Q: The target is an outer membrane protein from Helicobacter: MIVLKKLSKHFRIILFLGIIPLYSMDLDSFYQQVHKQSLQKNYIHFRHRKLLSLEAYHLLTPQEKLSLKYSLILVSSQIESFIYLNTLSGVGISTQKGSHLQFDIKYYETLKDIGIGGKFHAMCVLPYFDKCILLGFEAF

The starting design is an 84-residue minibinder: DDLSWLVNASALAYIYDAIKDTEENKEIKRQILILIQAAHVKVKDPEIKKLIIEDLQSIADDSDDEKLKEIFEEFYAEQKALEQ

Structure prediction before any mutation:
Amino acid sequence: MIVLKKLSKHFRIILFLGIIPLYSMDLDSFYQQVHKQSLQKNYIHFRHRKLLSLEAYHLLTPQEKLSLKYSLILVSSQIESFIYLNTLSGVGISTQKGSHLQFDIKYYETLKDIGIGGKFHAMCVLPYFDKCILLGFEAF
Amino acid sequence: DDLSWLVNASALAYIYDAIKDTEENKEIKRQILILIQAAHVKVKDPEIKKLIIEDLQSIADDSDDEKLKEIFEEFYAEQKALEQ
Repeated sequence: MIVLKKLSKHFRIILFLGIIPLYSMDLDSFYQQVHKQSLQKNYIHFRHRKLLSLEAYHLLTPQEKLSLKYSLILVSSQIESFIYLNTLSGVGISTQKGSHLQFDIKYYETLKDIGIGGKFHAMCVLPYFDKCILLGFEAF
Repeated sequence: DDLSWLVNASALAYIYDAIKDTEENKEIKRQILILIQAAHVKVKDPEIKKLIIEDLQSIADDSDDEKLKEIFEEFYAEQKALEQ
């Protein structure tokens, strides 16, 4: 149990604090590559999964979107505003690129600390944008 | 729910690939693998379980870390035994 607690603690650092400065530039570069390739090919492969940018996803036809169940969406954007429709449903944000994303309520304080105008990277799994996870951030 | 576990496992696999394969990072990468395995255990939908196990297998196949491969092999054997 002590080892599992250390693993859990270390994992939190990796997700939110410990790894973010080391790979934030890599996240931007990787996002731009995925975005460019998504615009050309609709998606790329990430291991056994399909992966595309949010912007490329919005340009797809409805038929093209049907084949993307469980595909991965990368988001790189800035927080425009916080949207709360129901405190039990989690944390909603509007991005400066016009998208609405929803995160588990446990991300509320972290997203507030990032703040409006803060840059973030997230991953969502199609077809739902109500279960996104924060990959990294850069306070504004 | 099962979708929440899938997005967590997928993000962990993404972070795994973002971390450099150095000696200093081996233990952190092993811990990430174990967290992905824990997510797989929580999932009930067989289709979603398959997506996660395939990511785990791909990680193990790509790794030159013998201990990491052993961790996955033991996990996979346990999961196959439970399918009996």

How does it sit on the target?

A: Its first helix lays Y14 against the target's F30, L74, M123 and L135, with binder L3 near target Y128. Its third helix pairs D55 and D62 with the target's R49 and R47. All structures and outcomes here are computed predictions, not measurements.

Q: Does mutating the binder from Y to F at position 14 damage the interface?

A: No, it likely benefits binding, and this variant becomes the incumbent, the design that further mutations build on. The ring keeps target F30, M123 and M123's neighbor in the pocket, L135, trading L74 for L27 and F46. Such greasy surroundings probably suit a ring without a hydroxyl.

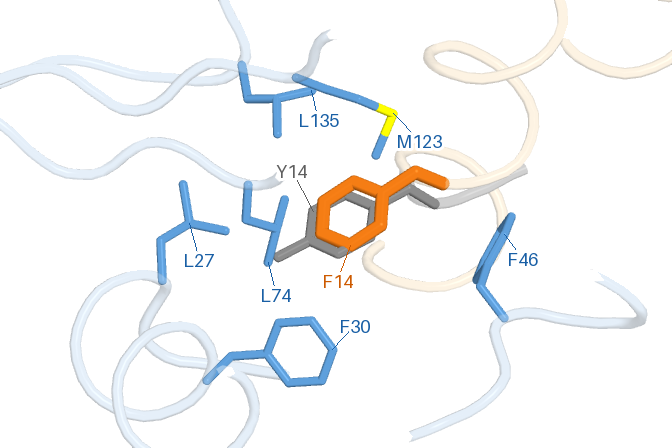
Y to F at position 14, with the old side chain gray, the new one orange, and target residues including F30, F46 and M123 blue. Here and below, any dashes link polar atoms that lie close in one sampled model; some don't hold up in repeat predictions, and the text doesn't count them.

Q: Is S to Y at position 58 bad news for binding?

A: Yes, very bad news, as predicted. Serine hydrogen-bonds to target R47, whereas tyrosine only leans against it, and binder D62 loses its salt bridge to that arginine. The ring may crowd a polar cluster.

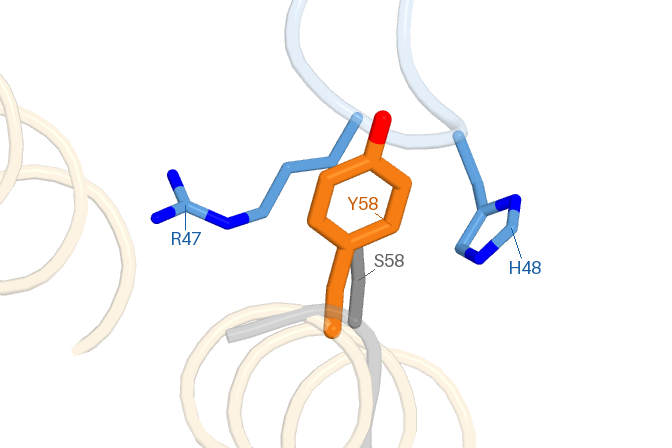
S to Y at position 58, beside target R47 and H48.

Q: With L to F at position 3, is binding stronger or weaker?

A: Stronger in the prediction, so it is carried forward. Leucine touches target Y128 and K131; phenylalanine adds Y70, V125 and L126, apparently covering the patch more fully.

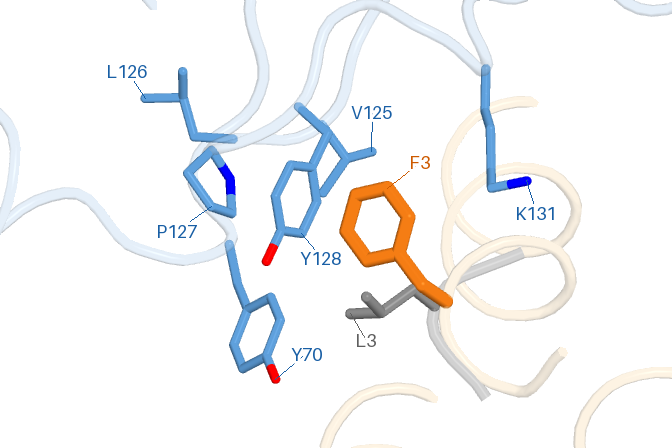
L to F at position 3, with target Y70, V125, L126 and Y128.

Q: Does E to L at position 54 harm the interface?

A: No, binding likely holds, and the incumbent stays. Either side chain rests on target H48, suggesting that the charge matters little.

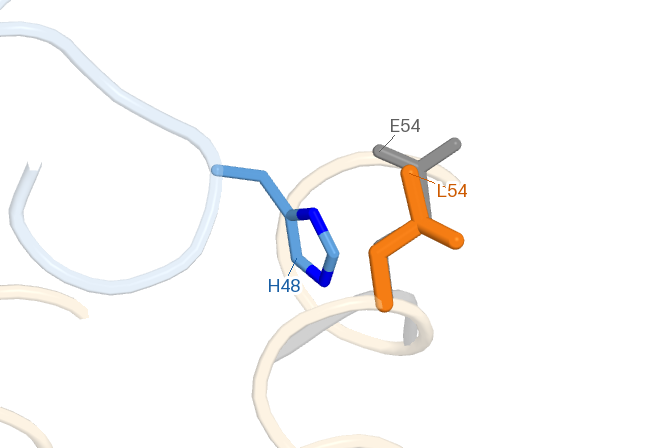
E to L at position 54, beside target H48.

Q: Is it bad news to combine S to W at position 10, A to I at 18 and I to F at 19?

A: Yes, predicted binding falls sharply. The binder shifts, and tryptophan replaces serine's hydrogen bond to target R49 with packing. Position 18 loses its backbone bonds to target S24, while position 19 keeps only target L22. No single mutation can be blamed.

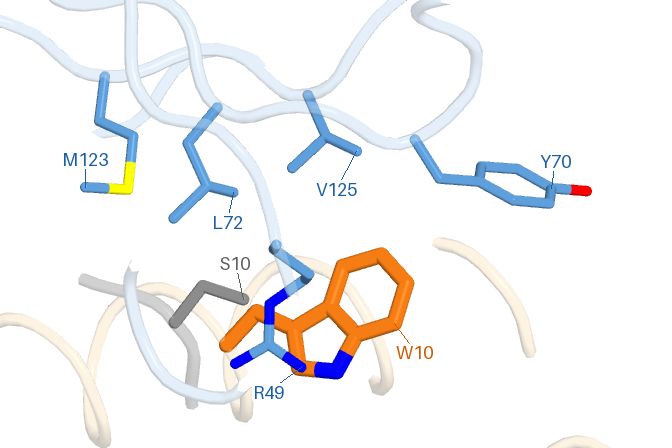
S to W at position 10, with target R49, Y70 and V125.

Q: Stronger or weaker with L to Y at position 6?

A: Much weaker, by prediction. Tyrosine keeps leucine's contacts with target Y70 and V125 and adds a hydrogen bond to R49, so the contacts don't explain the drop.

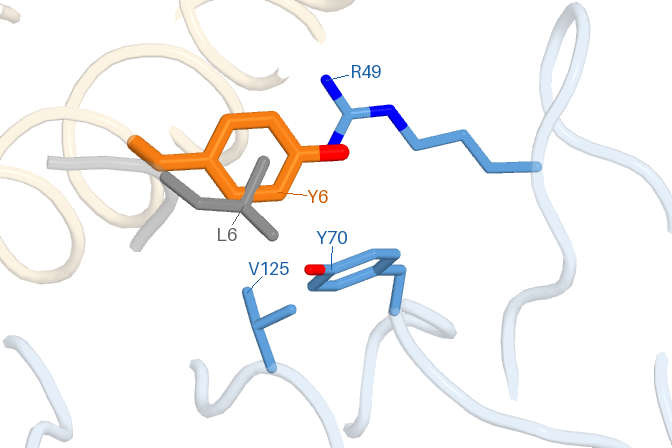
L to Y at position 6, with target R49, Y70 and V125.

Q: Does L to K at position 6 damage the interface?

A: Yes, binding likely suffers badly, and the binder can no longer be placed reliably. Leucine lies against target Y70 and V125; a positive charge may be unwelcome there, close to target R49.

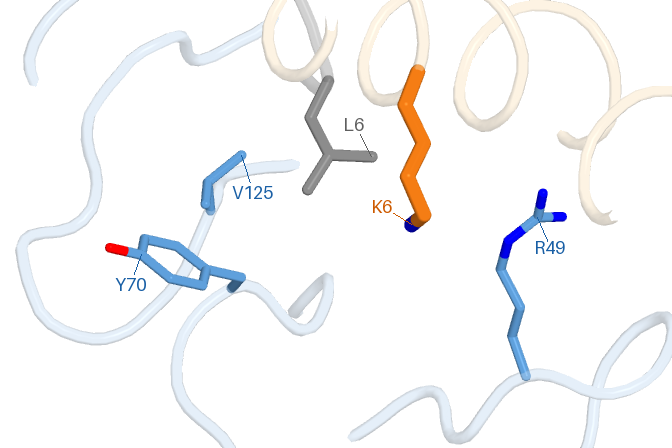
L to K at position 6, near target R49, Y70 and V125.

Q: Is a round of A to G at position 18, K to P at 20 and E to D at 54 bad news?

A: No, it's predicted good news, and all three join the incumbent. Positions 18 and 20 give up backbone bonds to target S24 and L22, while D54 gains a backbone hydrogen bond with target H48. The binder shifts, and its F14 leaves target L27 to reach Y31, V34 and L51. That fuller seating may explain the gain, though no mutation earns the credit alone.

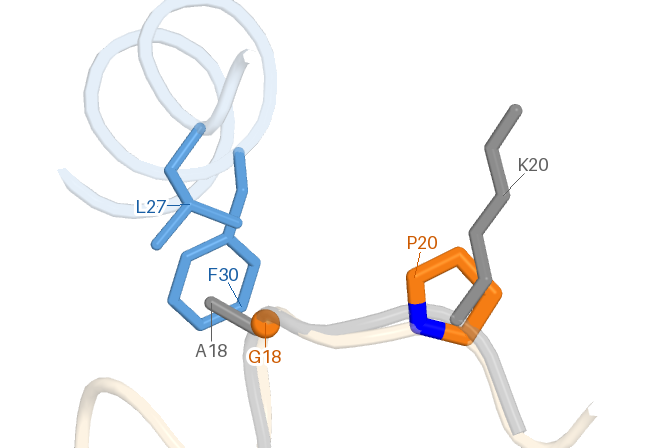
A to G at position 18 and K to P at 20, near target L27 and F30, with the old binder overlaid on the new pose.

Q: Which word fits G to L at position 18, stronger or weaker?

A: Weaker, as modelled. Glycine only grazes target L27 and F30. Leucine meets target M25, but binder F14 loses its newly gained partners, so bulk here may unseat the ring.

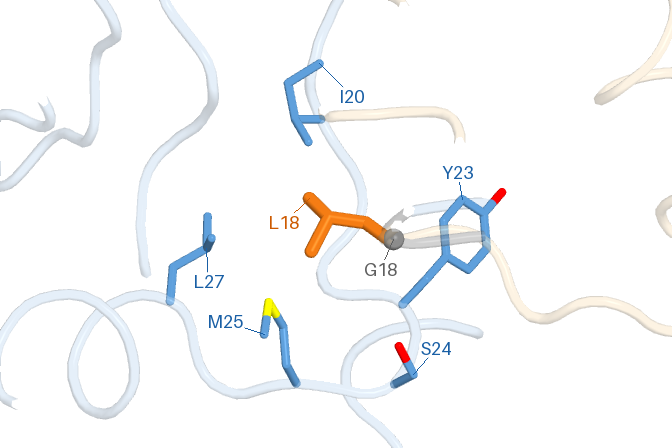
G to L at position 18, near target M25 and L27, with the old binder overlaid on the new pose.

Q: Does E to F at position 27 hurt the interface?

A: Yes, binding likely suffers. Neither side chain makes lasting contact with the target, so the effect seems indirect: the binder shifts and its F14 loses target Y31, V34 and L51.

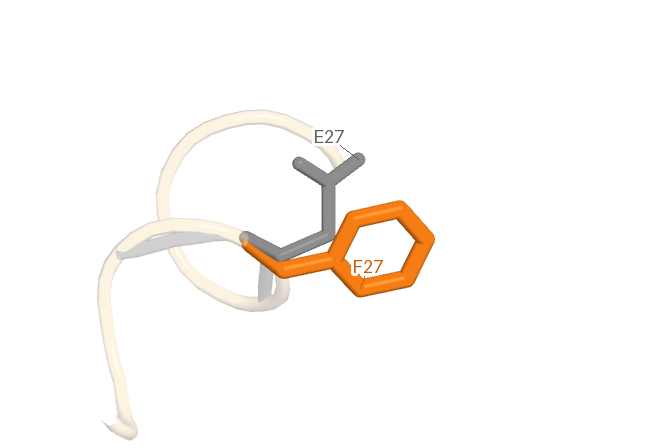
E to F at position 27, with the old binder overlaid on the new pose and no target residue close enough to draw.

Q: Is F to M at position 14 bad news?

A: Yes, the predicted loss is large. Methionine keeps target F46, L74 and M123 but loses F30, Y31, V34, L51 and L135. A flexible chain probably cannot fill this pocket as a ring does.

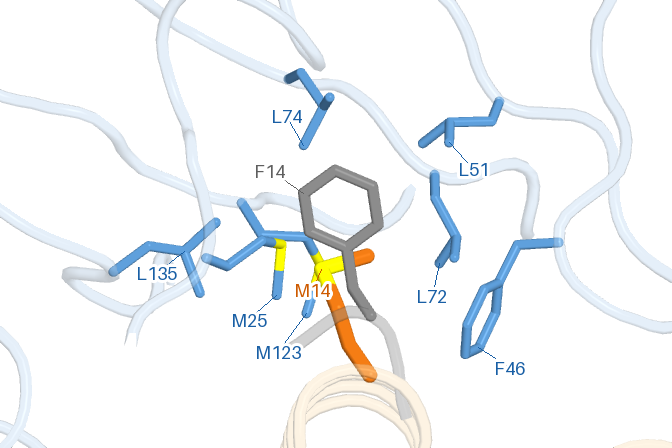
F to M at position 14, with target F46, L74 and M123.

Q: Stronger or weaker for A to L at position 11?

A: Far weaker in the prediction. Both residues touch target I133, but with leucine the binder moves, breaking its D1 salt bridge to target K131 and drawing F14 off target Y31 and V34. Space here seems tight.

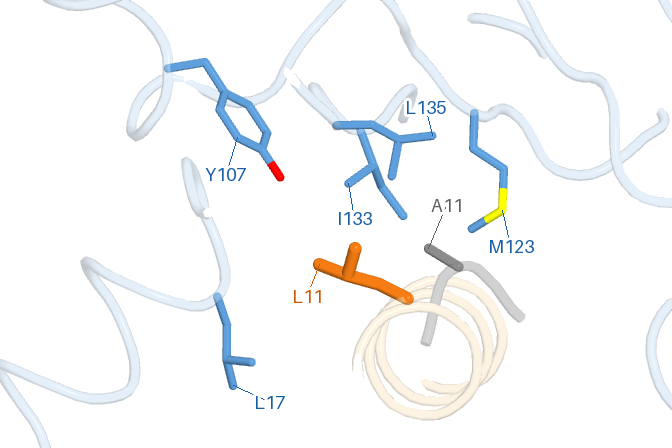
A to L at position 11, with target M123, I133 and L135.

Q: Is the interface damaged by V to K at position 7, D to L at 17 and I to W at 19 together?

A: Yes, binding likely suffers severely, and no dependable arrangement emerges. In the incumbent, valine touches target V125 and I133, aspartate pairs with R47, and isoleucine meets M25. Burying a charge or removing a salt bridge could hurt, but this round cannot separate the causes.

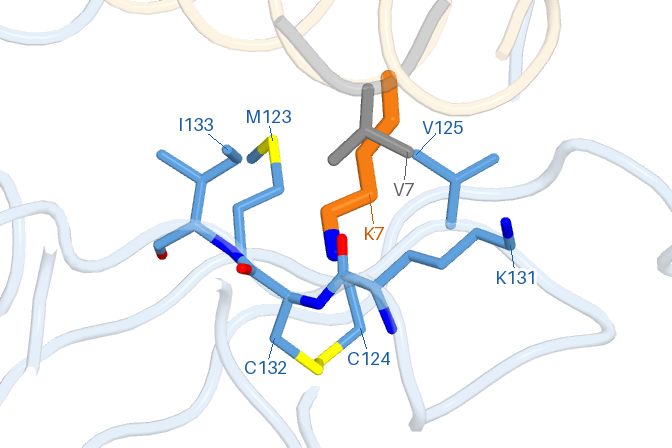
V to K at position 7, near target V125 and I133, with the variant overlaid on the earlier pose.

Q: Would L to F at position 6 be bad news?

A: Neither good nor bad, by prediction, so leucine stays. Phenylalanine keeps target Y70 and adds R49 and V125, while binder I48 loses Y70. This hints that tyrosine's trouble is its hydroxyl, although the incumbent differs between those rounds.

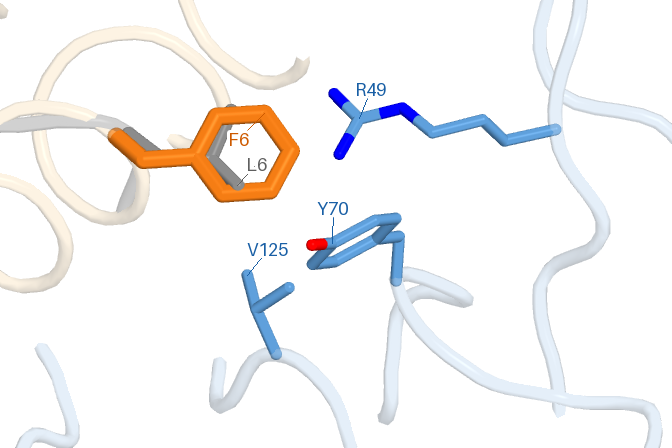
L to F at position 6, with target R49, Y70 and V125.

Q: Is binding stronger or weaker with A to N at position 11?

A: It is expected to be much weaker. Contact with target I133 remains, but binder I15 loses target L135, and binder D54 its bond to H48. Like leucine, asparagine may be too big, and it brings polarity to a greasy spot.

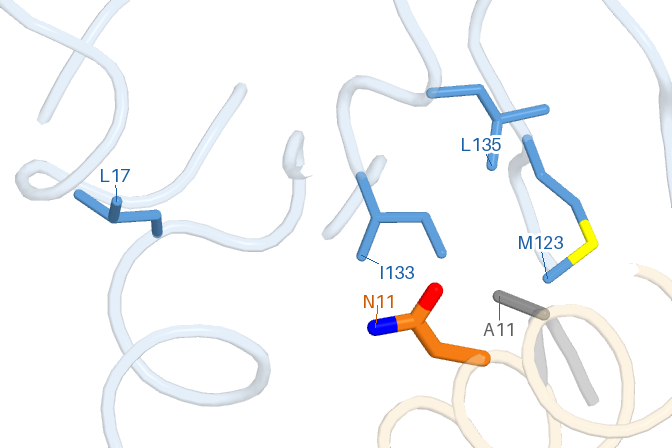
A to N at position 11, with target M123, I133 and L135.

Q: Does F to V at position 14 harm the interface?

A: Yes, binding likely suffers greatly. The binder shifts, and of the ring's partners valine retains only target F46 and M123. Being hydrophobic seems insufficient without reach.

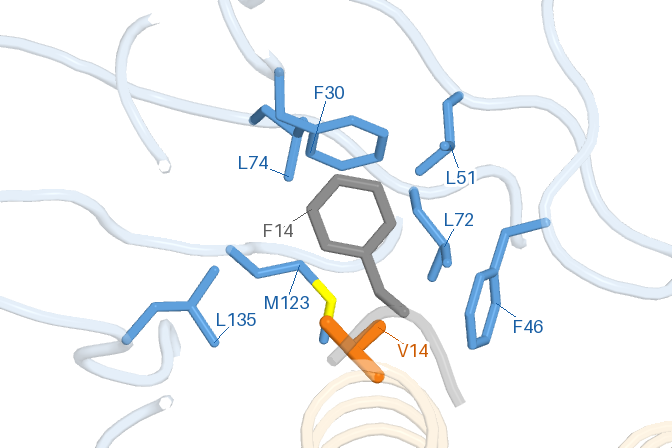
F to V at position 14, with target F30, F46 and M123.

Q: Is D to E at position 55 bad news?

A: Yes, modelled binding declines. The salt bridge to target R49 survives, but the binder shifts, its D1 losing target K131 and its F14 losing Y31 and V34. The longer side chain may keep its pairing at the expense of fit elsewhere.

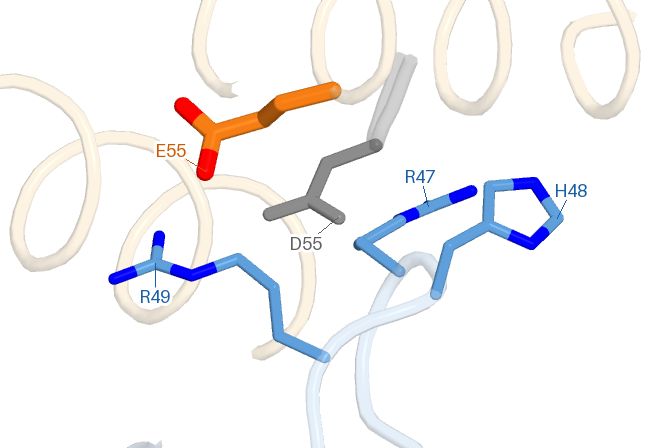
D to E at position 55, with target R47, H48 and R49.

Q: Stronger or weaker with S to K at position 10, F to Y at 14 and L to F at 51?

A: Far weaker, as computed, with the binder displaced. Lysine touches target V125 but lacks serine's bond to R49. Tyrosine loses much of the pocket, including target F30 and L135, and binder position 51 keeps target Y70 but loses R49. Any of them could contribute.

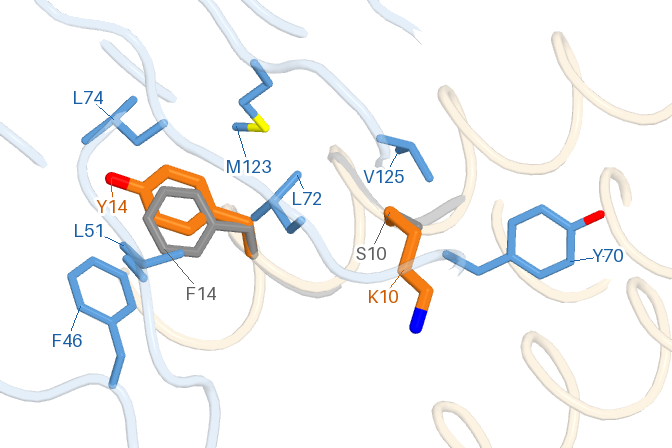
F to Y at position 14 and S to K at 10, near target F46, M123 and V125, with the old binder overlaid on the new pose.

Q: Does N to F at position 8 damage the interface?

A: Yes, binding likely suffers. Asparagine only brushes target I133, and phenylalanine finds no stable partner. The cost may come from the accompanying shift, which takes binder A13 off target F46 and binder F14 off Y31 and V34.

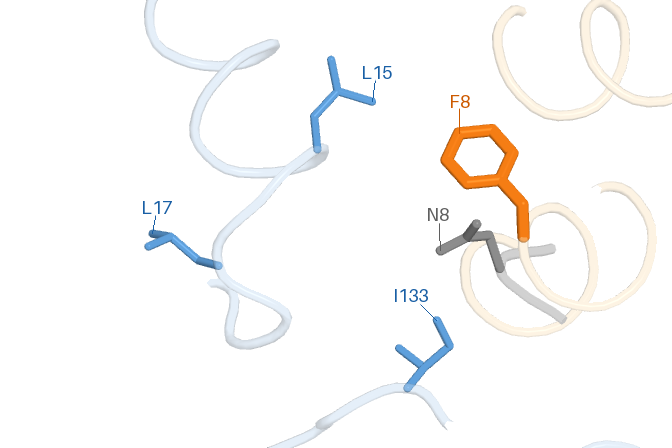
N to F at position 8, with target L15, L17 and I133.

Q: Which design is best overall?

A: The incumbent, carrying F3, F14, G18, P20 and D54, is predicted to bind far better than the start, with a confidently modelled interface.

Its sequence is: DDFSWLVNASALAFIYDGIPDTEENKEIKRQILILIQAAHVKVKDPEIKKLIIDDLQSIADDSDDEKLKEIFEEFYAEQKALEQ

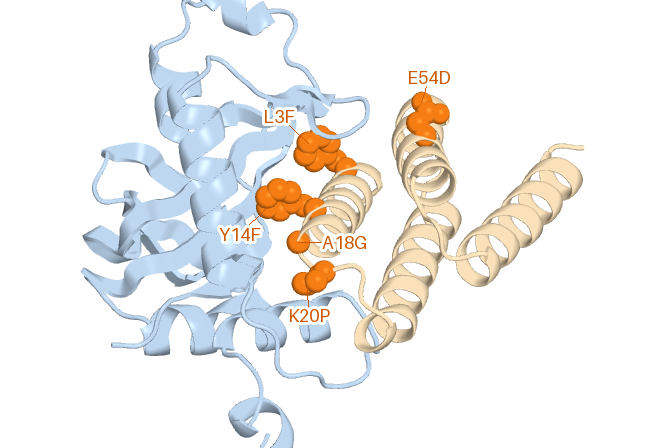
The final complex, with the target pale blue, the binder pale orange and side chains that differ from the start as orange spheres.

Q: What does this target want from a binder?

A: The predictions favor phenylalanine at binder position 14, in the pocket around target F30, F46 and M123, and at position 3, against target V125 through Y128. Between them, they favor a small alanine at 11 and leucine or phenylalanine at 6. Glycine at 18 is preferred to leucine.

The best design also meets target R47 with D17, S58 and D62, and target R49 with S10 and D55. The predictions argue against enlarging 55 or 58, putting lysine or tyrosine at 6, shrinking 14, or adding rings at 8 and 27, where they find nothing to hold.